Q: A tryptophan sits on a helix of ribosome-binding factor A from Alphaproteobacteria, at a site that also includes two helical phenylalanines and a proline-rich tail.

This is the target: MNKIIMSELLYQVRVDVIEEVASEVRKRNYKKLNKKISSILEEVKADLVCQYDAFKNFVLECEEQNEVNNPLYKWTKDTIENNLKKQKYLRSFTVYVEGEQLYEKKIADFLEHEIKNLNERKIIKINKYNSDPKNNPQPPKKYF

And this is the starting minibinder, 84 residues long: SGLTPEEEEIVADLEKKYGDALRAIFFEYVQPIMENRDLGEDYVKLVRIRKRTAGQPVDPATRALIDRLIALLTKHQVLWSELN

Predicted complex (target, then binder):
């Protein structure tokens, strides 16, 4: 019972866009990406959040609080400092729903379906993720 | 208050489970959180409680604890899934 219910609330939708529109999407200006995507996001009170920006904010928060021995901090910092990975994450976005990174399967299914149906060439990848802890990677051992 | 007795027990159990990490040095107690395969379950319980009690009179200290526990669990569970 509890495990099944919890897995239903661990979903998120991730969207990769072409580089040419990424900076506008980071600013929450979706007009150059697609004129209809704002309506889809607004229906469930959602936003696109740039993954690089979320990683950078986490790293800065850790450094401000002097929390730098954490394996997740070390892994995230190395990721955002690697130029190839930085470029990838600058055009990778997570849909947040009501400010939450995870939401129930029905909301993730709605977002995935509606965004795919835009048939927008500037959206190059749409993934629905089940973030159940069994699916989450651990940091590489070198960060421990 | 705005919490049911079951919800009060959930919050108390999670505070006992994670409270030392919150009280001492937030990230230095990461290992118990990382080894706990129920991180997603704990996160979802707290998010549901927060959403159900939105706009209800919940003790401010309890509200702050729920928010701090959610923030702790979010930093470790969700970021890892995105890094992969």
């Amino acid at each position: 019972m509890n495990k099944i219910i919890m897995s239903e609330l661990l979903y998120q939708v991730r969207v990769d866009v072409i580089e040419e529109v990424a900076s506008e999407v980071r600013k929450r200006n979706y007009k150059k990406l697609n004129k209809k995507i704002s309506s889809i996001l607004e229906e469930v009170k959602a936003d696109l959040v740039c993954q690089y920006d979320a990683f950078k904010n986490f790293v800065l928060e850790c450094e401000e609080q002097n929390e730098v021995n954490n394996p997740l901090y070390k892994w995230t910092k190395d990721t955002i400092e690697n130029n190839l990975k930085k470029q990838k994450y600058l055009r990778s976005f997570t849909v947040y729903v009501e400010g939450e990174q995870l939401y129930e399967k029905k909301i993730a299914d709605f977002l995935e379906h509606e965004i795919k149906n835009l048939n927008e060439r500037k959206i190059i990848k749409i993934n629905k993720y089940n973030s159940d802890p069994k699916n989450n990677p651990q940091p590489p051992k070198k960060y421990f | 208050s705005g919490l049911t007795p079951e919800e009060e027990e959930i919050v108390a159990d999670l505070e006992k489970k994670y409270g030392d990490a919150l009280r001492a040095i937030f990230f230095e107690y990461v290992q118990p959180i990382m080894e706990n395969r129920d991180l997603g379950e704990d996160y979802v319980k707290l998010v549901r409680i927060r959403k159900r009690t939105a706009g209800q009179p919940v003790d401010p200290a309890t509200r702050a604890l729920i928010d701090r526990l959610i923030a702790l669990l979010t930093k470790h569970q969700v970021l890892w899934s995105e890094l992969n």

How do they meet?

A: The binder's fourth helix lies against that tryptophan, target W75, along with F55, F58 and the tail. Its third helix covers target M6, L9 and L10. All structures and binding outcomes here are computed, and none has been checked by experiment.

Q: Would the binder changes F27P and Q77L be worth keeping?

A: Yes, predicted binding improves greatly, and this becomes the incumbent, the design that each new trial builds on. Q77 hydrogen-bonds to target S131 and N136, whereas L77 packs against target L102 and P133, nonpolar partners that plausibly suit leucine. P27 touches target N69, giving up the phenylalanine's contacts with F58, C62, E67 and N70. Binder V30 and M34 also join the interface. Neither change can be credited alone.

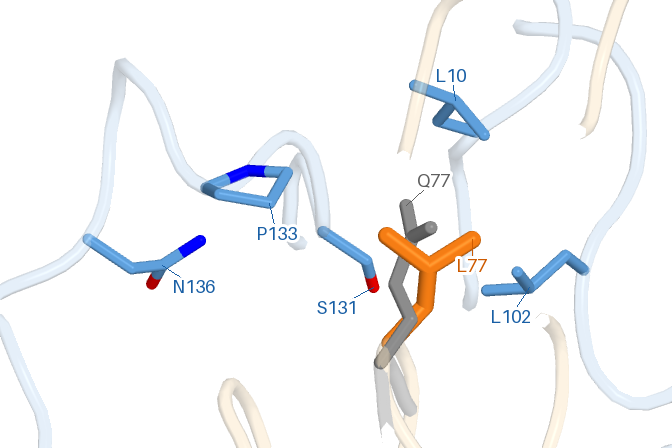
Q77L is shown near target L102, S131 and P133, with the old side chain gray, the new one orange and target residues blue. Throughout, dashed lines are the polar contacts of just the one model drawn; the description keeps to bonds found in a majority of the models.

Q: Is the F26T variant a stronger binder?

A: Yes, it is predicted to be stronger and becomes the incumbent. Neither residue at this loop position touches the target steadily, so the effect may be indirect: binder I25 gains contact with target N70, and binder S81 a hydrogen bond to target S131.

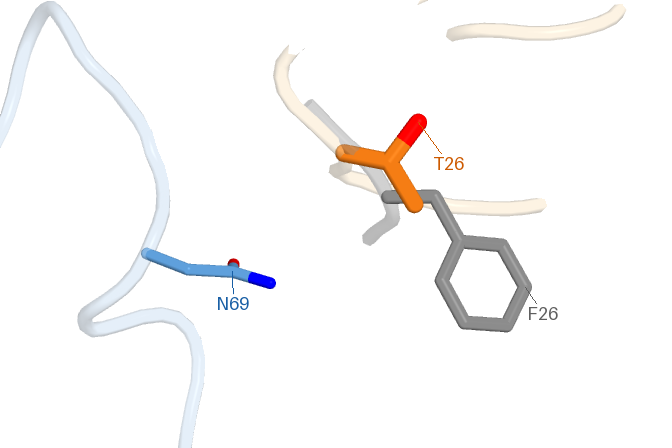
F26T is shown with target N69.

Q: Should I worry about what L83F does to binding?

A: Yes, binding is predicted to worsen sharply. L83, on the fourth helix, nestles among target F55, W75, T76 and T79. Phenylalanine keeps W75 but otherwise lies against target L72, P139 and P140, suggesting that the ring does not fit the leucine's pocket.

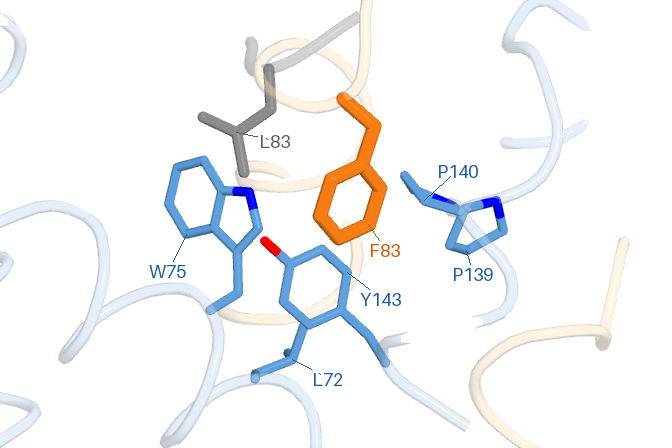
L83F is shown near target W75, P139 and P140, with the old binder laid onto the new pose.

Q: Should I expect H76F, S81T and E82Y to boost binding?

A: No, expect a decline. On the fourth helix, F76 keeps the contact with target L72, while T81 loses the hydrogen bond to target S131. Y82 trades glutamate's bonds to target Q12, T94 and Y89 for bonds to R14 and Q51. Binder L83 also loses target F55 and T76, so the tyrosine may crowd its neighbor, though the trial does not isolate it.

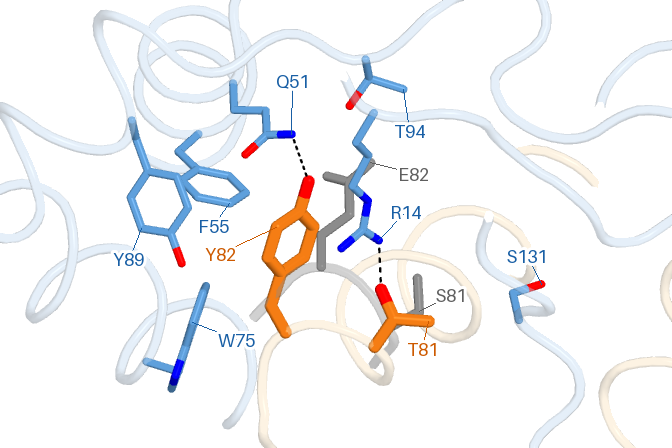
E82Y and S81T are shown with target R14, Q51, F55, T94 and S131.

Q: Tell me if L83M compromises binding.

A: Yes, predicted binding is badly compromised. Methionine keeps target W75 but leaves F55, T76 and T79 for P139, P140 and Y143 in the tail. It is nonpolar and flexible, so the pocket seems to need leucine's compact, branched shape as well as its hydrophobicity.

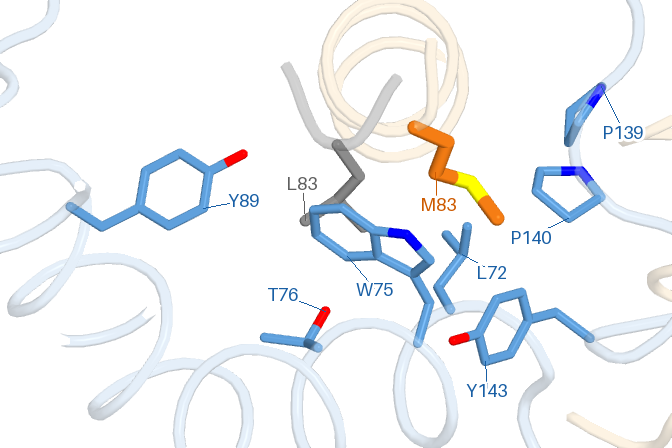
L83M is shown with target W75, T76, P139 and Y143.

Q: In the model, does N84E tighten or loosen the complex?

A: It loosens the modeled complex. N84, the binder's terminal residue, touches target W75 and hydrogen-bonds to the backbone of P137. Glutamate merely rests against P137, probably because its carboxylate cannot donate a hydrogen bond as an amide can. Binder W80 loses its own bond to that backbone too.

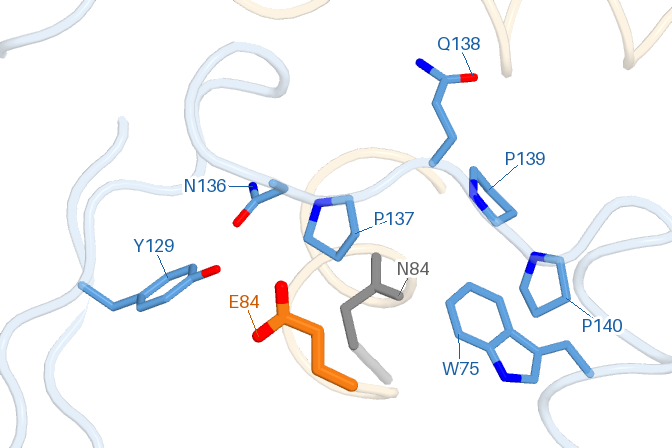
N84E is shown with target W75 and P137.

Q: Would K75V, L79Q and S81N be worth adopting?

A: No, predicted binding declines steeply. V75 touches target F58 as the lysine does. Q79 hydrogen-bonds to target T76 but gives up leucine's packing against F55 and F58, and N81 bonds to target Q12 in place of R14. Losing nonpolar cover on two aromatic rings is a likely cost, though the changes are not separated.

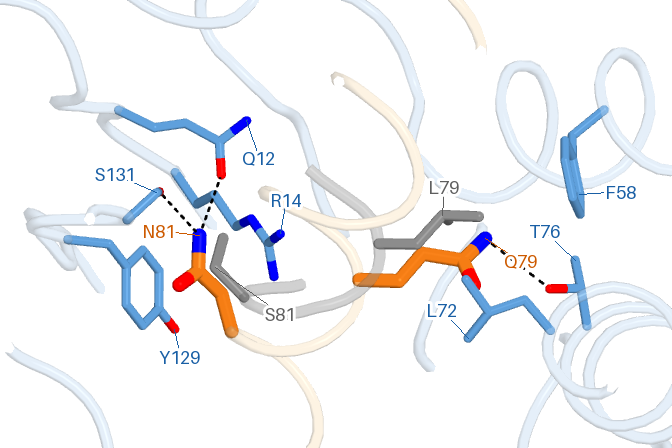
S81N and L79Q are shown with target Q12, R14, F58 and T76.

Q: Is the variant with T26Q, E41Y and S81W a stronger binder?

A: No, it is predicted to be much weaker. Position 26 still has no steady contact. On the third helix, Y41 touches target K3 and M6 but cannot keep glutamate's salt bridge to K134. W81 lies along target N135 to P137, without serine's hydrogen bonds to R14 and S131. The new packing apparently fails to repay those polar losses.

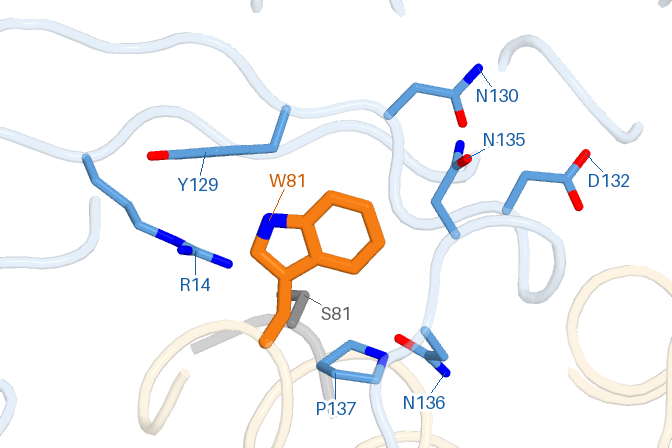
S81W is shown with target R14, N135, N136 and P137.

Q: Is E82R any cause for concern?

A: Yes, binding is predicted to be far worse. E82 hydrogen-bonds to target Q12 and T94 and, through its backbone, to Y89. Arginine loses these bonds and brings a positive charge close to target R14, which probably repels it.

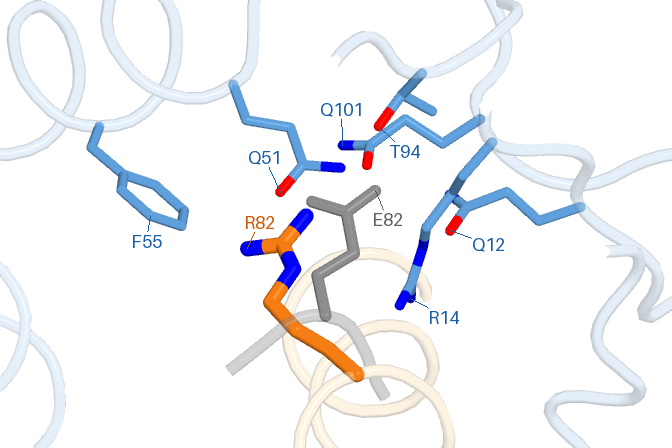
E82R is shown with target Q12, R14, F55 and T94.

Q: Should I expect a boost from M34F and S81T?

A: No, expect a decline. M34, on the second helix, spans target P71, L72, P139 and F144, and the stiffer phenylalanine misses P71. T81 keeps the bond to target R14 but again loses the one to S131. Either change could be responsible.

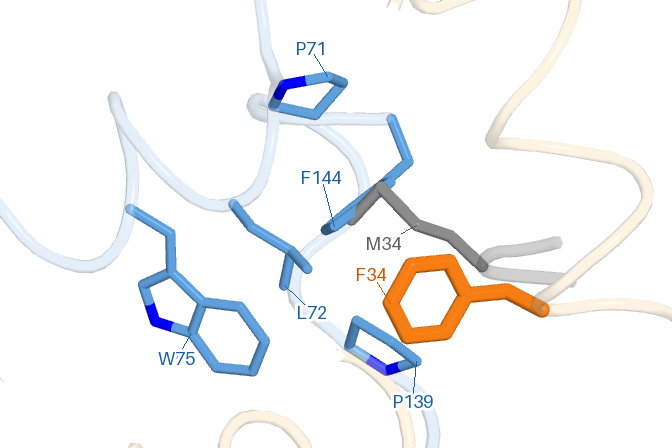
M34F is shown with target P71, L72, P139 and F144.

Q: Tell me if I25Y, Y43R and L83F together compromise binding.

A: Yes, severely, according to the prediction. Y25, in a loop, exchanges target E67 for P71. R43, on the third helix, gains a salt bridge to target E100 but loses the tyrosine's contact with L10. F83 again leaves the pocket for the target's tail. Since L83F is so costly alone, this says little about the other two changes.

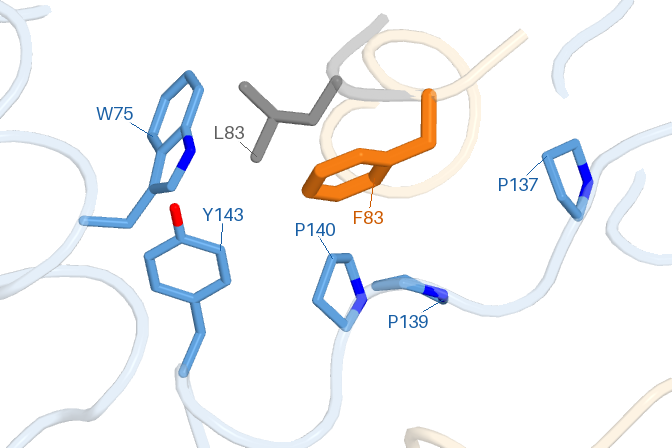
L83F is shown near target P139, P140 and Y143, with the old binder laid onto the new pose.

Q: Do I25P, R48L and H76I tighten or loosen the modeled complex?

A: They tighten it in the model, giving a new incumbent. P25 retains target E67 and N70, and I76 retains target L72. On the third helix, R48 touches target I5, whereas L48 meets target M1 and L9, and binder K45 gains target M6. Leucine may suit this nonpolar patch and proline may stiffen the loop, but the gain belongs to the three together.

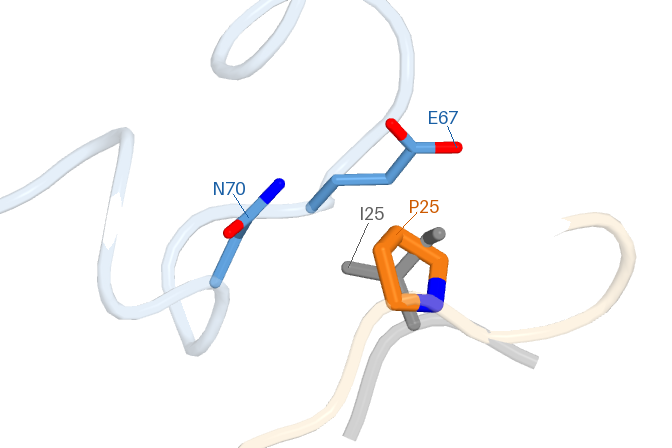
I25P is shown with target E67 and N70.

Q: If Q31G, L79F and E82Y were adopted, would they be worth keeping?

A: No, predicted binding declines. G31, on the second helix, loses most of glutamine's contact with target F144. F79 leaves target F55 and F58 for W75. Y82 packs broadly but lacks the hydrogen bonds to target Q12, T94 and Y89. As in the earlier trial with E82Y, binder L83 loses target F55, which again suggests crowding.

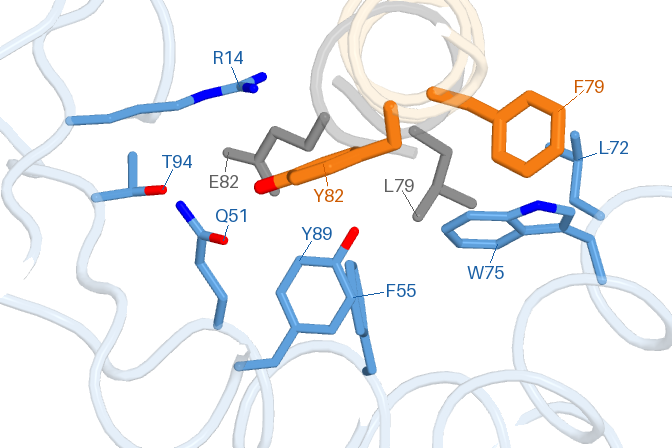
E82Y and L79F are shown with target F55, L72, W75 and T94.

Q: Does the variant with R37N and L83Y bind more strongly?

A: No, it is computed to be far weaker. N37, in a loop, settles against target K134, which the arginine only grazes. Y83 abandons target F55, T76 and T79 for P139 and P140. Phenylalanine and methionine do the same, making L83Y the likelier cause.

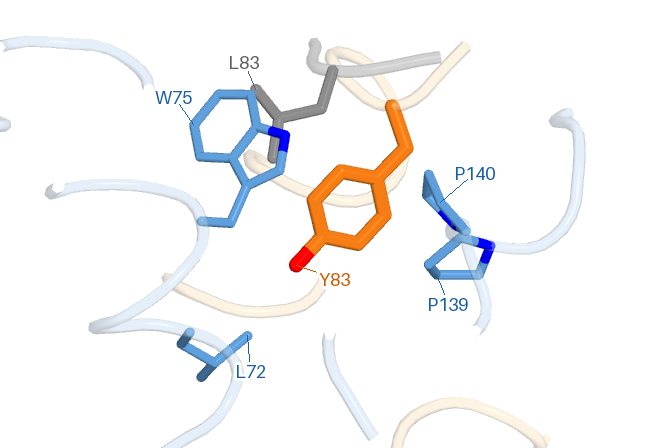
L83Y is shown near target W75, P139 and P140, with the old binder laid onto the new pose.

Q: Should I worry about N36D?

A: No, it seems to leave predicted binding alone, and the incumbent stays. Neither side chain at this loop position has a lasting target contact, so the added charge presumably has little to act on.

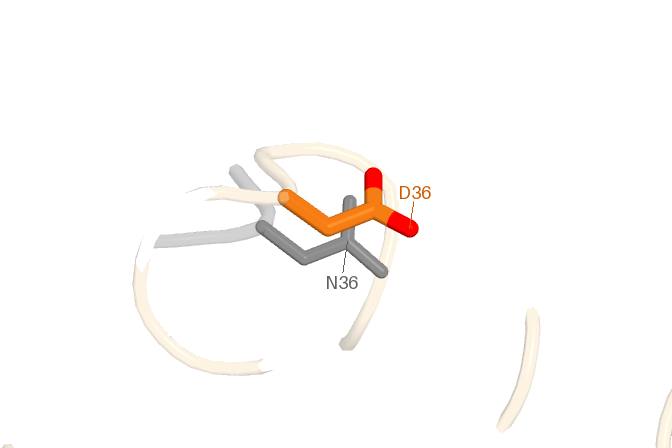
N36D is shown with no target residue close enough to draw.

Q: Should I expect R37V to boost binding?

A: No, expect about the same binding, so it is not carried forward. Valine, like arginine, only brushes target K134, which suggests that this loop side chain contributes little.

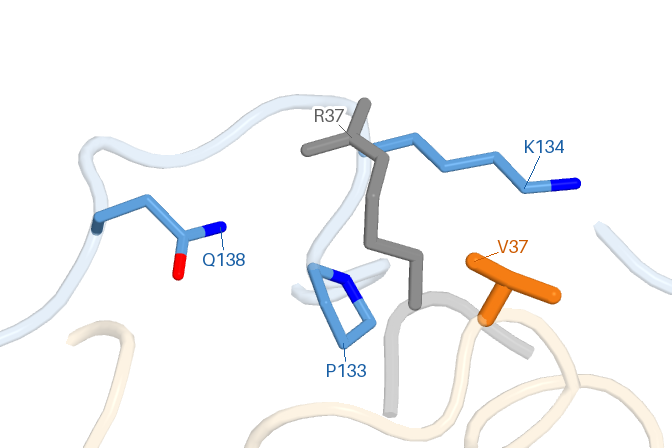
R37V is shown with target P133, K134 and Q138.

Q: Tell me if V44L compromises binding.

A: No, predicted binding is intact, though no better, and the incumbent stands. Both side chains reach from the third helix to target M6, L9 and L10. The patch seems to tolerate the extra carbon, although binder K45 loses target M6 and binder L48 loses target L9.

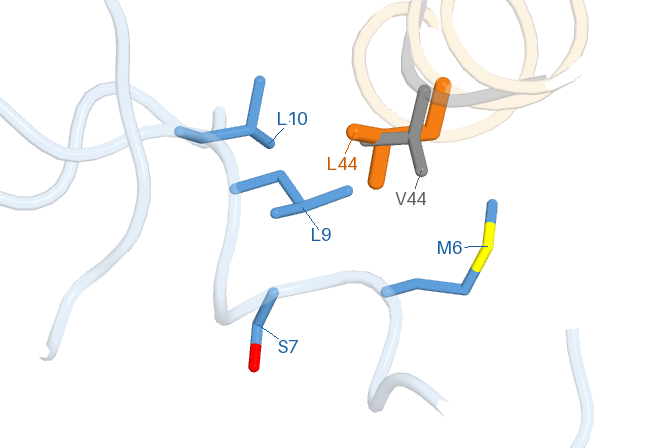
V44L is shown with target M6, L9 and L10.

Q: In the model, do L77G and N84D tighten or loosen the complex?

A: They loosen the modeled complex greatly. G77 makes a backbone hydrogen bond to target N136 but has no side chain to cover L102 and P133, and it may also destabilize the fourth helix. D84 gives up target W75 and P137 for a backbone bond to Y89. Both losses could matter.

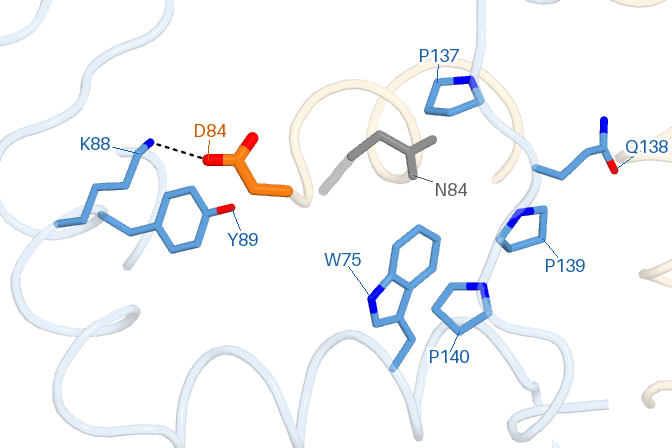
N84D is shown with target W75, Y89 and P137.

Q: Which design ranks highest overall?

A: The one carrying I25P, F26T, F27P, R48L, H76I and Q77L. It is predicted to bind far better than the start, and its interface is modeled with confidence.

Its sequence is: SGLTPEEEEIVADLEKKYGDALRAPTPEYVQPIMENRDLGEDYVKLVLIRKRTAGQPVDPATRALIDRLIALLTKILVLWSELN

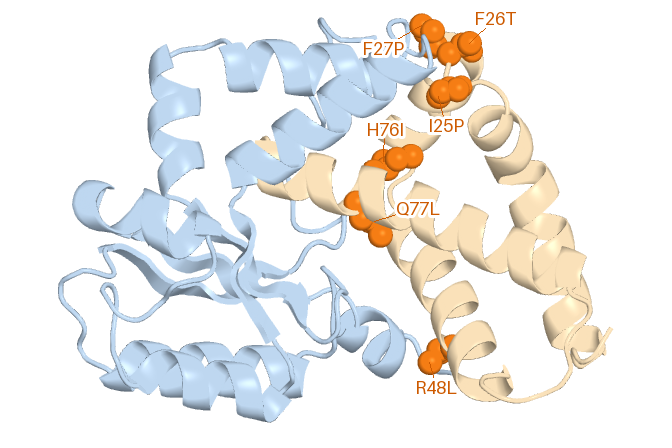
The whole final complex is shown with the target pale blue, the binder pale orange and side chains that differ from the start as orange spheres.

Q: What does this target want from a binder?

A: The predictions favor a fourth helix with aliphatic side chains of a particular shape. The clearest case is binder L83 among target F55, W75, T76 and T79. Binder L79 against target F55, F58 and L72, and binder L77 against target L102 and P133, fit that picture, though they are tested only in combinations.

Beside these, they favor specific polar partners: binder E82 for target Q12 and T94, binder N84 for the backbone of target P137 and, less certainly, a small serine at binder 81 for target R14. Farther out, the favored design covers the target's nonpolar N-terminal patch with V44 and L48, meets its tail with M34, and has threonine at 26 between two prolines. Binder positions 36, 37 and 44 tolerate the single changes tried.

The predictions argue against aromatics or methionine at binder 83, a positive charge at 82 and an acid at 84. With less certainty, they also disfavor tyrosine at 82, anything larger than serine at 81, a polar or aromatic residue at 79, and glycine at 77.